The target was a DUF3775 domain-containing protein from Hyphomicrobiales, and the sequence used may represent a single domain of it. The binder was an antibody Fv, with residues numbered sequentially along each chain.

Target sequence: MLTLDPGKVCRIVARARALDTGRPENFPEDRARRELLEIIRTLNEREQVELVALCWVGRRTYAPEEWEEALSEARAAHSERTAEYLAGLPLLADCLEGGLARFGQGCSGFEDGNL

Starting design: VH: EVQLQESGPSLVKPSQTLSLTCSVTGDLDRVYFISWIRKFPGNKLEYMGYILEESMTNYHPSLKSRISITRDTSKNQHYLQLSSVTTEDTATYYCANMSLGYWGEGTLVTVSA VL: DIVLTQSPATLSVTPGDSVSLSCRASQSIDKKLHWYQQKSHESPRLLIKYASKLVSGIPSRFSGSGSGTDFTLSINSVETEDFGMYFCQQSYTGTKTFGGGTKLEIK

Predicted structure:
């Protein structure tokens, strides 16, 4: 069962979306990617592993009923470079939102609350 | 569903580089990453490794100095290279998504002088 | 490096017999042990995930049990199609390993 706080996921989605959609030239891509990486690095190992598994569910590598399999593979692949892997995914925001949606969750309420 | 198929030469000379291709068709999202496994004469299986991205690979420690696993997502292909082969590298080579149970048919590679 | 020791190396049985195949891990791997069947000239076929979860499409005569270091694959009433090699595989570590296999053959 997904235990990662949806609020944490949605903050990551918001930062990742700035990288995915093309941004104003006054937002250097290096800074945006560094900020995304820093947020992901605030997560402990369990949270980073769940984030990877959630992304894989969202991109349809695994079905939601295969959550334990996704989690096990994400744990086995986990390293000090997991945050860099996540921050480098070009469609991270879509994958995470898709994963949340497959667990009956979303980021609409969090966007309102964060603005 | 998903189909995986290995291809490449069936005979390689010692000291050369073994190069294999795994072609993926069907539900491509399900096979996002592909592992390579080989079966030696005598029915022994060895996990070789996989790649998630260029900077995130997982290689069996005994092969780390000789192995390279790469991919081309635009062609839905994964590649295995094993350098400096010897007759002990003679095996049937598989590509697979092991956790979901999708395996290729395997390709026998013989290393012979 | 996690070593999986399978026993017996060969098991000779008559169709209709019920059998158990053993896999022992050199350290605890929780329930991250999977079972494969490989018949002659075929690719490995995943039977059981996570010690006891039967894979969709696999006959119910196959079952698995165990946790930690000791694992068992059971076949209730062996059929002629079941003869072949059986391997256990652990996914507790990133470097996955296989057992040496048990050959199930006709007596």
């Amino acid at each position: 069962m997904l235990t990662l706080d949806p609020g944490k996921v949605c903050r990551i989605v918001a930062r990742a979306r700035a990288l995915d959609t093309g941004r104003p030239e006054n937002f250097p891509e290096d800074r945006a990617r560094r900020e995304l990486l820093e947020i992901i690095r605030t997560l402990n190992e369990r949270e980073q592993v769940e984030l990877v598994a959630l992304c894989w569910v969202g991109r349809r590598t695994y079905a939601p009923e295969e959550w334990e399999e996704a989690l096990s593979e994400a744990r086995a692949a986990h390293s000090e470079r997991t945050a860099e892997y996540l921050a480098g995914l070009p469609l991270l925001a879509d994958c995470l939102e898709g994963g949340l949606a497959r667990f009956g969750q979303g980021c609409s309420g969090f966007e309102d609350g964060n603005l | 569903e998903v189909q995986l198929q290995e291809s490449g030469p069936s005979l390689v000379k010692p000291s050369q580089t073994l190069s294999l291709t795994c072609s993926v068709t069907g539900d491509l999202d399900r096979v996002y990453f592909i592992s390579w496994i080989r079966k030696f004469p005598g029915n022994k299986l060895e996990y070789m490794g996989y790649i998630l991205e260029e900077s995130m690979t997982n290689y069996h420690p005994s092969l780390k100095s000789r192995i390279s696993i790469t991919r081309d997502t635009s062609k839905n292909q994964h590649y295995l290279q094993l350098s400096s082969v010897t007759t002990e590298d003679t095996a049937t080579y598989y590509c697979a998504n092991m956790s979901l149970g999708y395996w290729g048919e395997g390709t026998l590679v013989t290393v012979s002088a | 490096d996690i070593v999986l020791t399978q026993s017996p190396a060969t098991l000779s049985v008559t169709p209709g017999d019920s059998v158990s195949l053993s896999c022992r891990a050199s350290q605890s791997i929780d329930k991250k042990l999977h079972w494969y069947q490989q018949k002659s000239h075929e690719s490995p076929r995943l039977l059981i995930k996570y010690a006891s979860k039967l894979v969709s499409g696999i006959p119910s005569r196959f079952s698995g049990s165990g946790s930690g270091t000791d694992f068992t694959l059971s076949i209730n009433s062996v059929e002629t199609e079941d003869f072949g090699m059986y391997f256990c595989q652990q996914s507790y570590t990133g470097t996955k390993t296989f057992g040496g296999g048990t050959k199930l053959e006709i007596k």

The site comprised a helical surface and adjoining loops, with aromatic residues (W56, Y62, Y85), acidic residues (E66, E68, E69, E73) and arginines (R59, R60, R75, R81). All structures and outcomes here were computed, so the rankings reflect predicted interfaces and no measured affinity. Each mutant was built on and compared with the baseline, meaning the best design up to that point.

Heavy-chain F33Y with light-chain K53N was predicted to weaken binding greatly. F33, in CDR-H1, had packed against target W56 and E73, while K53, in CDR-L2, only grazed target E68. The mutant gave no reliable pose. The added hydroxyl may have fitted poorly, or the lysine's charge may have mattered near the acidic residues, but the two effects could not be separated.

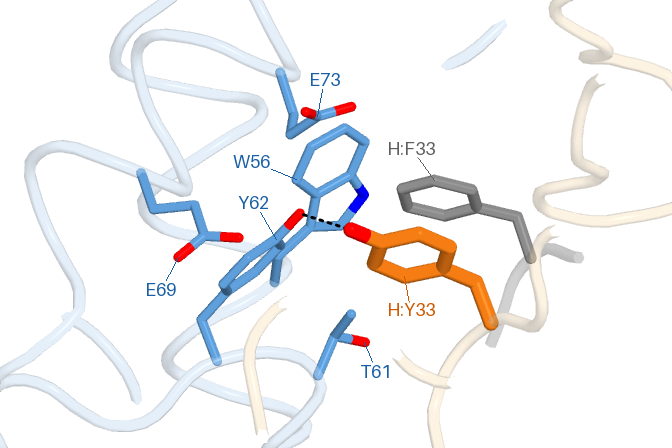
Heavy-chain F33Y near target W56, Y62 and E73, with the old side chain gray, the new one orange and target residues blue. Throughout, dashed lines are the polar contacts of just the one model drawn; some don't hold up in repeat predictions, and the text doesn't count them.

Heavy-chain S55Y was far inferior by the score. This CDR-H2 serine had made a backbone hydrogen bond to target R81, and the mutant could not be placed with confidence. Tyrosine has the same backbone groups, so its bulk was the likelier problem.

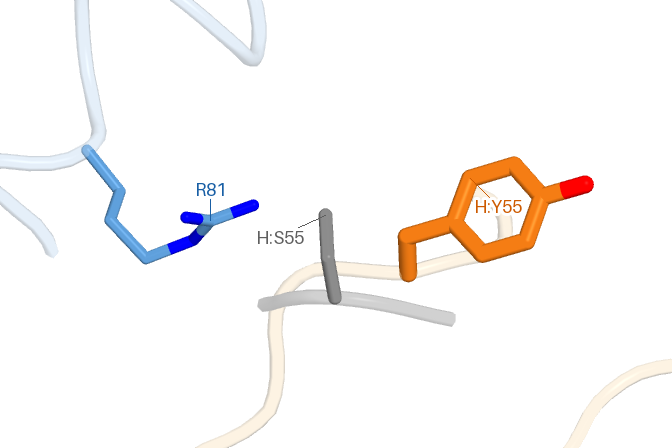
Heavy-chain S55Y beside target R81, with the mutant overlaid on the baseline pose.

Light-chain K49E was predicted to weaken binding sharply. Although a framework residue, K49 had packed on target E69 and formed a salt bridge with it. No dependable pose remained, probably because the charge reversal turned attraction into repulsion.

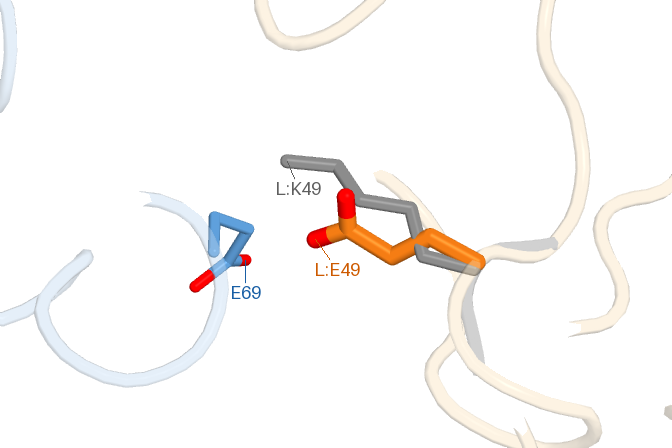
Light-chain K49E beside target E69, with the mutant overlaid on the baseline pose.

Heavy-chain R30Y/M56S scored far below the baseline. R30, in CDR-H1, had formed a salt bridge with target E66, and M56, in CDR-H2, had packed on target Y85. The swaps removed both a positive charge and a long nonpolar side chain, and either loss could explain why the model settled on no clear pose.

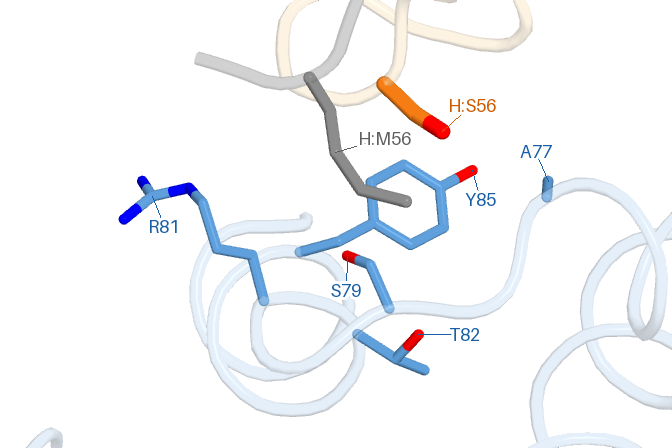
Heavy-chain M56S near target R81 and Y85, with the mutant overlaid on the baseline pose.

For heavy-chain Y32L/F33L, predicted binding was much weaker. Y32 had packed against target W56, R59 and T61 and hydrogen-bonded to target Y85, with F33 beside it on target W56 and E73. The mutant's placement was uncertain. Leucine lacks both the flat ring and the hydroxyl of tyrosine, a plausible cost at position 32, although neither swap was tested alone.

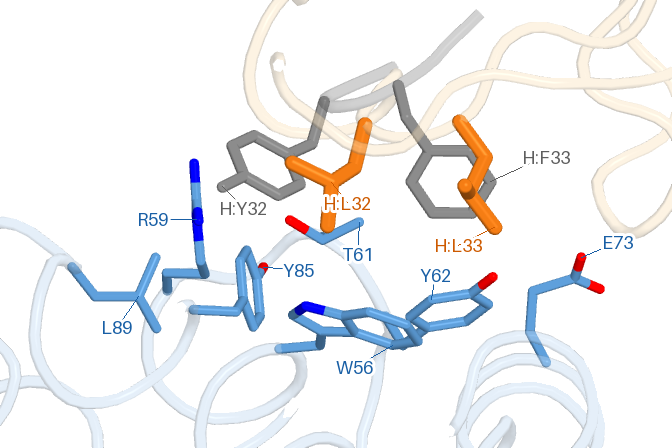
Heavy-chain Y32L/F33L among target W56, R59, T61 and Y85.

Heavy-chain S99W was predicted to strengthen binding and became the baseline. The CDR-H3 serine had hydrogen-bonded to target Y62, whereas tryptophan packed across target Y62, E66 and E69. Heavy-chain F33 also reached target T61, but heavy-chain Y32 lost its packing on target W56 and T61 and its hydrogen bond to target Y85. The broad indole surface apparently outweighed those losses.

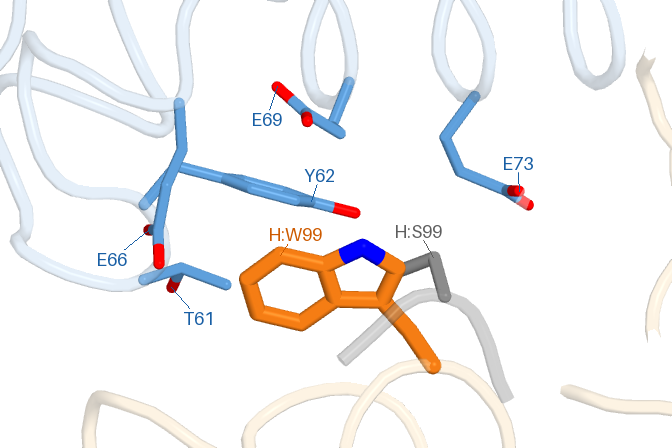
Heavy-chain S99W near target Y62, E66 and E69.

Heavy-chain D29Y/L52V proved greatly inferior by the score. D29, in CDR-H1, had packed on target R60 and made a backbone hydrogen bond to target T61, and L52, in CDR-H2, had lain against target W56 and Y85. No trustworthy pose emerged. Tyrosine may have crowded the target loop, or the shorter valine may have fallen short of the rings.

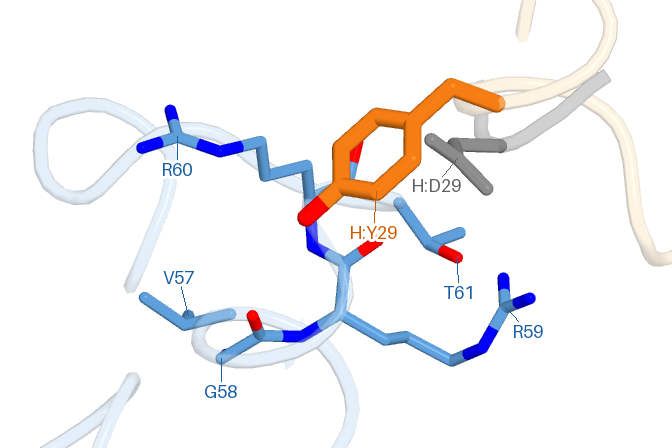
Heavy-chain D29Y near target R60 and T61, with the mutant overlaid on the baseline pose.

Heavy-chain W99S with light-chain K32Y was superior by the score, and both swaps were carried forward. The restored serine exchanged tryptophan's packing for the earlier hydrogen bond to target Y62. In CDR-L1, K32 had only brushed target S72, whereas tyrosine packed on target S72 and R75 and hydrogen-bonded to R75. Salt bridges formed between heavy-chain D29 and target R60 and between light-chain K31 and target E68, and heavy-chain L100 regained target Y62, though heavy-chain R30 lost a hydrogen bond to the target T61 backbone.

This mutant differed from the starting design only by light-chain K32Y, so its advantage over the start belonged to that swap. The original lysine had sat close to the like-charged target R75, and a neutral ring probably relieved the repulsion while adding contact.

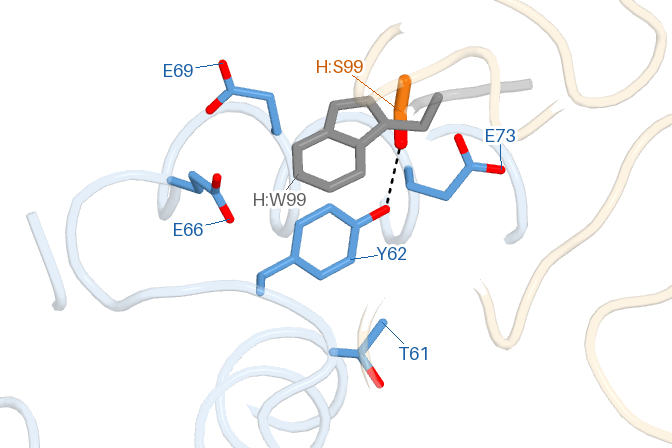
Heavy-chain W99S near target Y62, E66 and E69.

Heavy-chain S99Y with light-chain T93N was predicted to weaken binding substantially. Y99 gave up serine's hydrogen bond to target Y62, but packed on target Y62 and E66 and hydrogen-bonded to E66. Light-chain position 93, in CDR-L3, barely reached target A76 in either form. Heavy-chain Y50 gained packing on target E73, while heavy-chain D29 lost its packing and salt bridge with target R60 and heavy-chain E53 lost a hydrogen bond to target Y85. Those losses may have contributed, but bulk alone was no explanation, since tryptophan had been favorable at position 99 earlier.

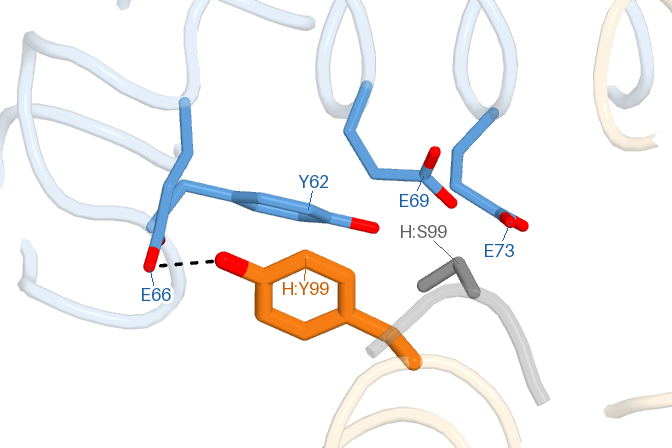
Heavy-chain S99Y near target Y62 and E66.

Light-chain Y32E/Y92F was inferior by the score. E32 hydrogen-bonded to target S72 and formed a salt bridge with target R75, but lacked tyrosine's packing on both. F92, in CDR-L3, kept the backbone hydrogen bond to target R75 without packing on it as Y92 had. The salt bridge from light-chain K31 to target E68 also disappeared. A complementary charge seemingly could not make up for the lost ring contacts.

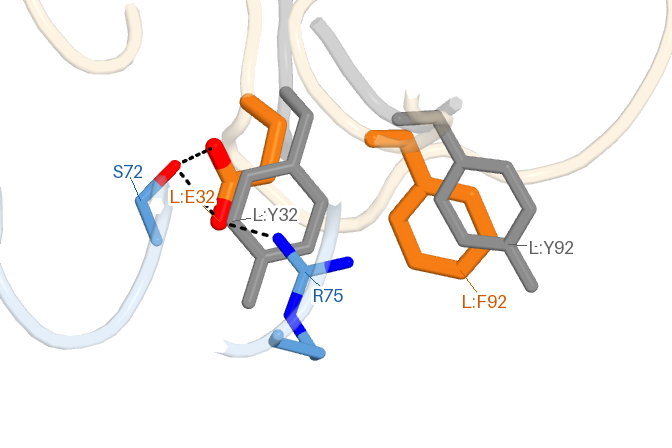
Light-chain Y32E/Y92F beside target S72 and R75.

With heavy-chain F33L/E53S, predicted binding strengthened, and the mutant became the baseline. F33 had been packing on target W56, T61 and Y62, whereas leucine packed on target E73. In CDR-H2, S53 kept contact with target Y85 but gave up glutamate's hydrogen bond to it and its salt bridge with target R59. Heavy-chain D29 lost its salt bridge with target R60 as well. In return, heavy-chain Y32 recovered its packing on target W56 and T61 and its hydrogen bond to target Y85.

The smaller neighbors may have let that tyrosine settle, though neither swap could be credited alone. Because leucine was tolerated at position 33 here, Y32L became the likelier cause of the earlier heavy-chain Y32L/F33L result.

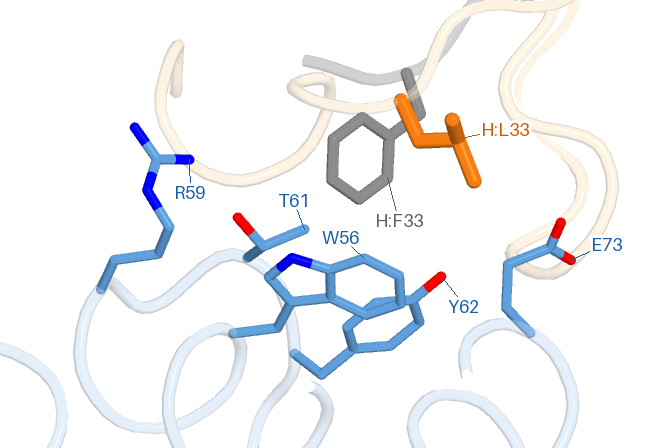
Heavy-chain F33L near target W56, T61, Y62 and E73.

Heavy-chain D29S was predicted to weaken binding. Serine scarcely contacted target R60 and lacked aspartate's backbone hydrogen bond to target T61. Heavy-chain R30 and V31 took up contacts with target R60 and T61, respectively, but heavy-chain Y32 lost its packing on target W56, R59 and T61. The shorter side chain appeared to let CDR-H1 shift at the tyrosine's expense.

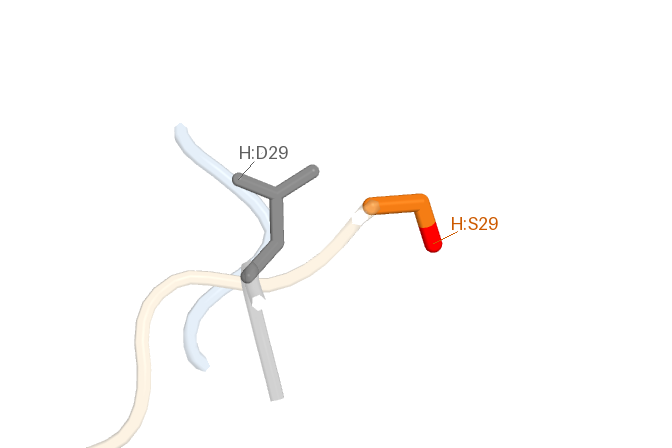
Heavy-chain D29S, with the baseline binder overlaid on the mutant's pose.

Light-chain Y32I ranked far below the baseline by the score. The tyrosine had packed on target S72 and R75 and hydrogen-bonded to R75, and without it no convincing pose was found. Isoleucine is branched and has no polar group, which suggested that hydrophobicity alone was insufficient here.

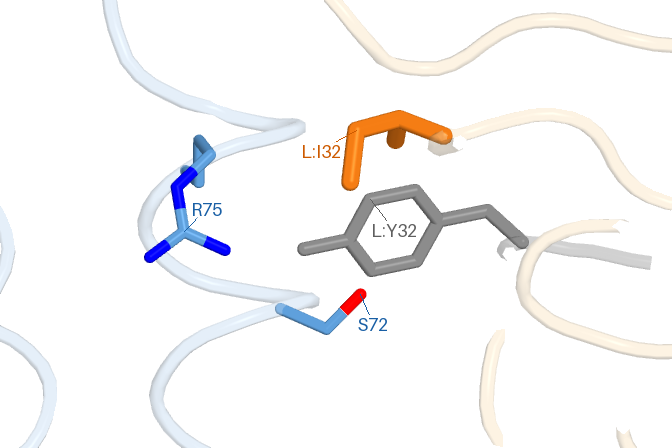
Light-chain Y32I beside target S72 and R75.

Heavy-chain L52S with light-chain Y32A was predicted to weaken binding severely. The swaps cut back the leucine that lay on target W56 and Y85 and the tyrosine that lay on target S72 and R75, leaving the pose unresolved. Lost packing in both regions was a likely cause, though their shares were unknown.

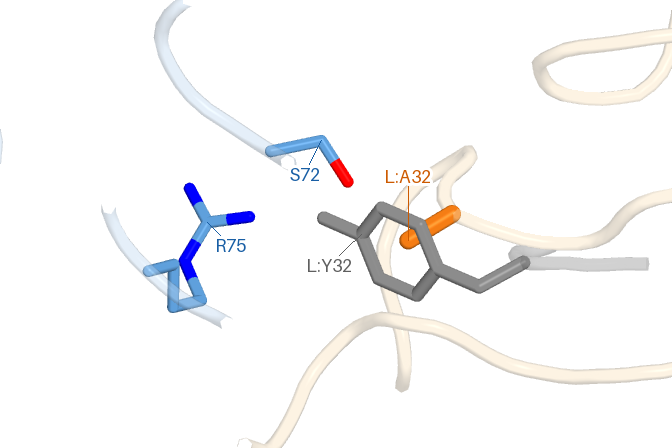
Light-chain Y32A beside target S72 and R75.

Heavy-chain Y50P/S55G was much inferior by the score. In the baseline, Y50 made only marginal contact with target E73 and A77, as did S55 with target R81, so direct contacts did little to explain the absence of a reliable pose. Proline restricts the backbone and glycine loosens it, and either might have distorted CDR-H2.

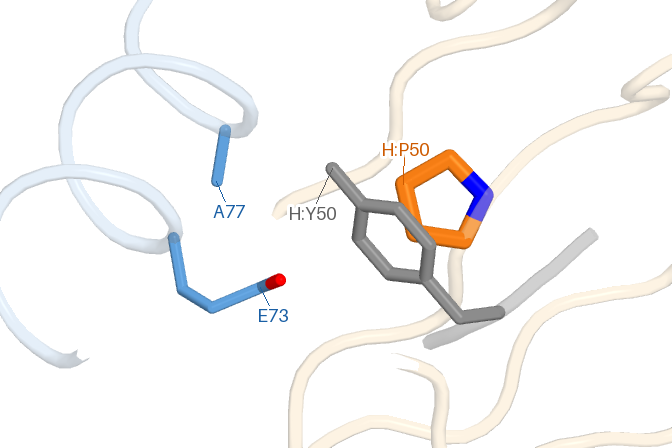
Heavy-chain Y50P near target E73 and A77.

Heavy-chain L28P/D29N was predicted to strengthen binding and was retained. Position 28 had no consistent target contact as either residue. N29 preserved aspartate's packing on target R60 and its backbone hydrogen bond to target T61, suggesting that size and shape mattered more than charge there. Heavy-chain M56 gained packing on target R81 and E84. Proline may have steadied CDR-H1, but the contacts at the swapped positions did not explain the gain.

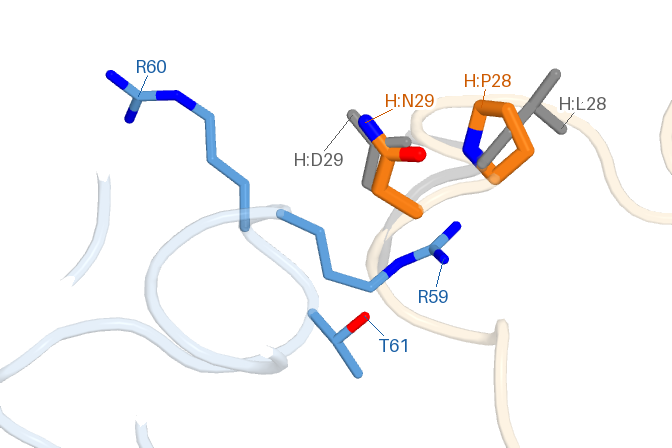
Heavy-chain L28P/D29N near target R59, R60 and T61.

That mutant was the best design overall, with a confidently modelled interface, and was far superior to the start by the score. It carried heavy-chain L28P/D29N/F33L/E53S and light-chain K32Y.

Final design: VH: EVQLQESGPSLVKPSQTLSLTCSVTGDPNRVYLISWIRKFPGNKLEYMGYILSESMTNYHPSLKSRISITRDTSKNQHYLQLSSVTTEDTATYYCANMSLGYWGEGTLVTVSA VL: DIVLTQSPATLSVTPGDSVSLSCRASQSIDKYLHWYQQKSHESPRLLIKYASKLVSGIPSRFSGSGSGTDFTLSINSVETEDFGMYFCQQSYTGTKTFGGGTKLEIK

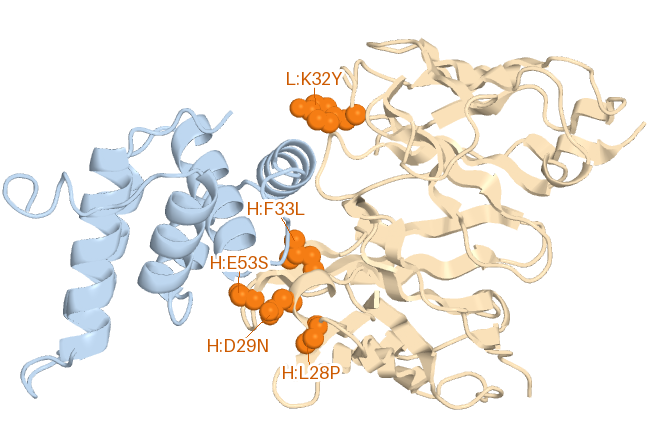
The final complex, with the target pale blue, the binder pale orange and side chains that differ from the start shown as orange spheres.

Overall, the predictions favored tyrosine at light-chain position 32, where it could both pack on and hydrogen-bond to target R75. They also favored positive charge facing the target's acidic residues, most clearly light-chain K49 at E69, accompanied in the final model by light-chain K31, K53 and K96 and heavy-chain R30. Around target W56 and Y85, the preferred arrangement was heavy-chain Y32 with nonpolar L33, L52 and M56 and a small S53, although the evidence came from paired swaps. Asparagine or aspartate at heavy-chain position 29 suited target R60 and T61, and heavy-chain S99 and L100 engaged target Y62, with tryptophan at 99 also favorable in the starting background.

The predictions argued against an acid at light-chain position 49, lysine or isoleucine at light-chain position 32, serine at heavy-chain position 29 and a bulky ring at heavy-chain position 55. Less certainly, they disfavored shortening heavy-chain L52 or combining proline and glycine swaps around CDR-H2.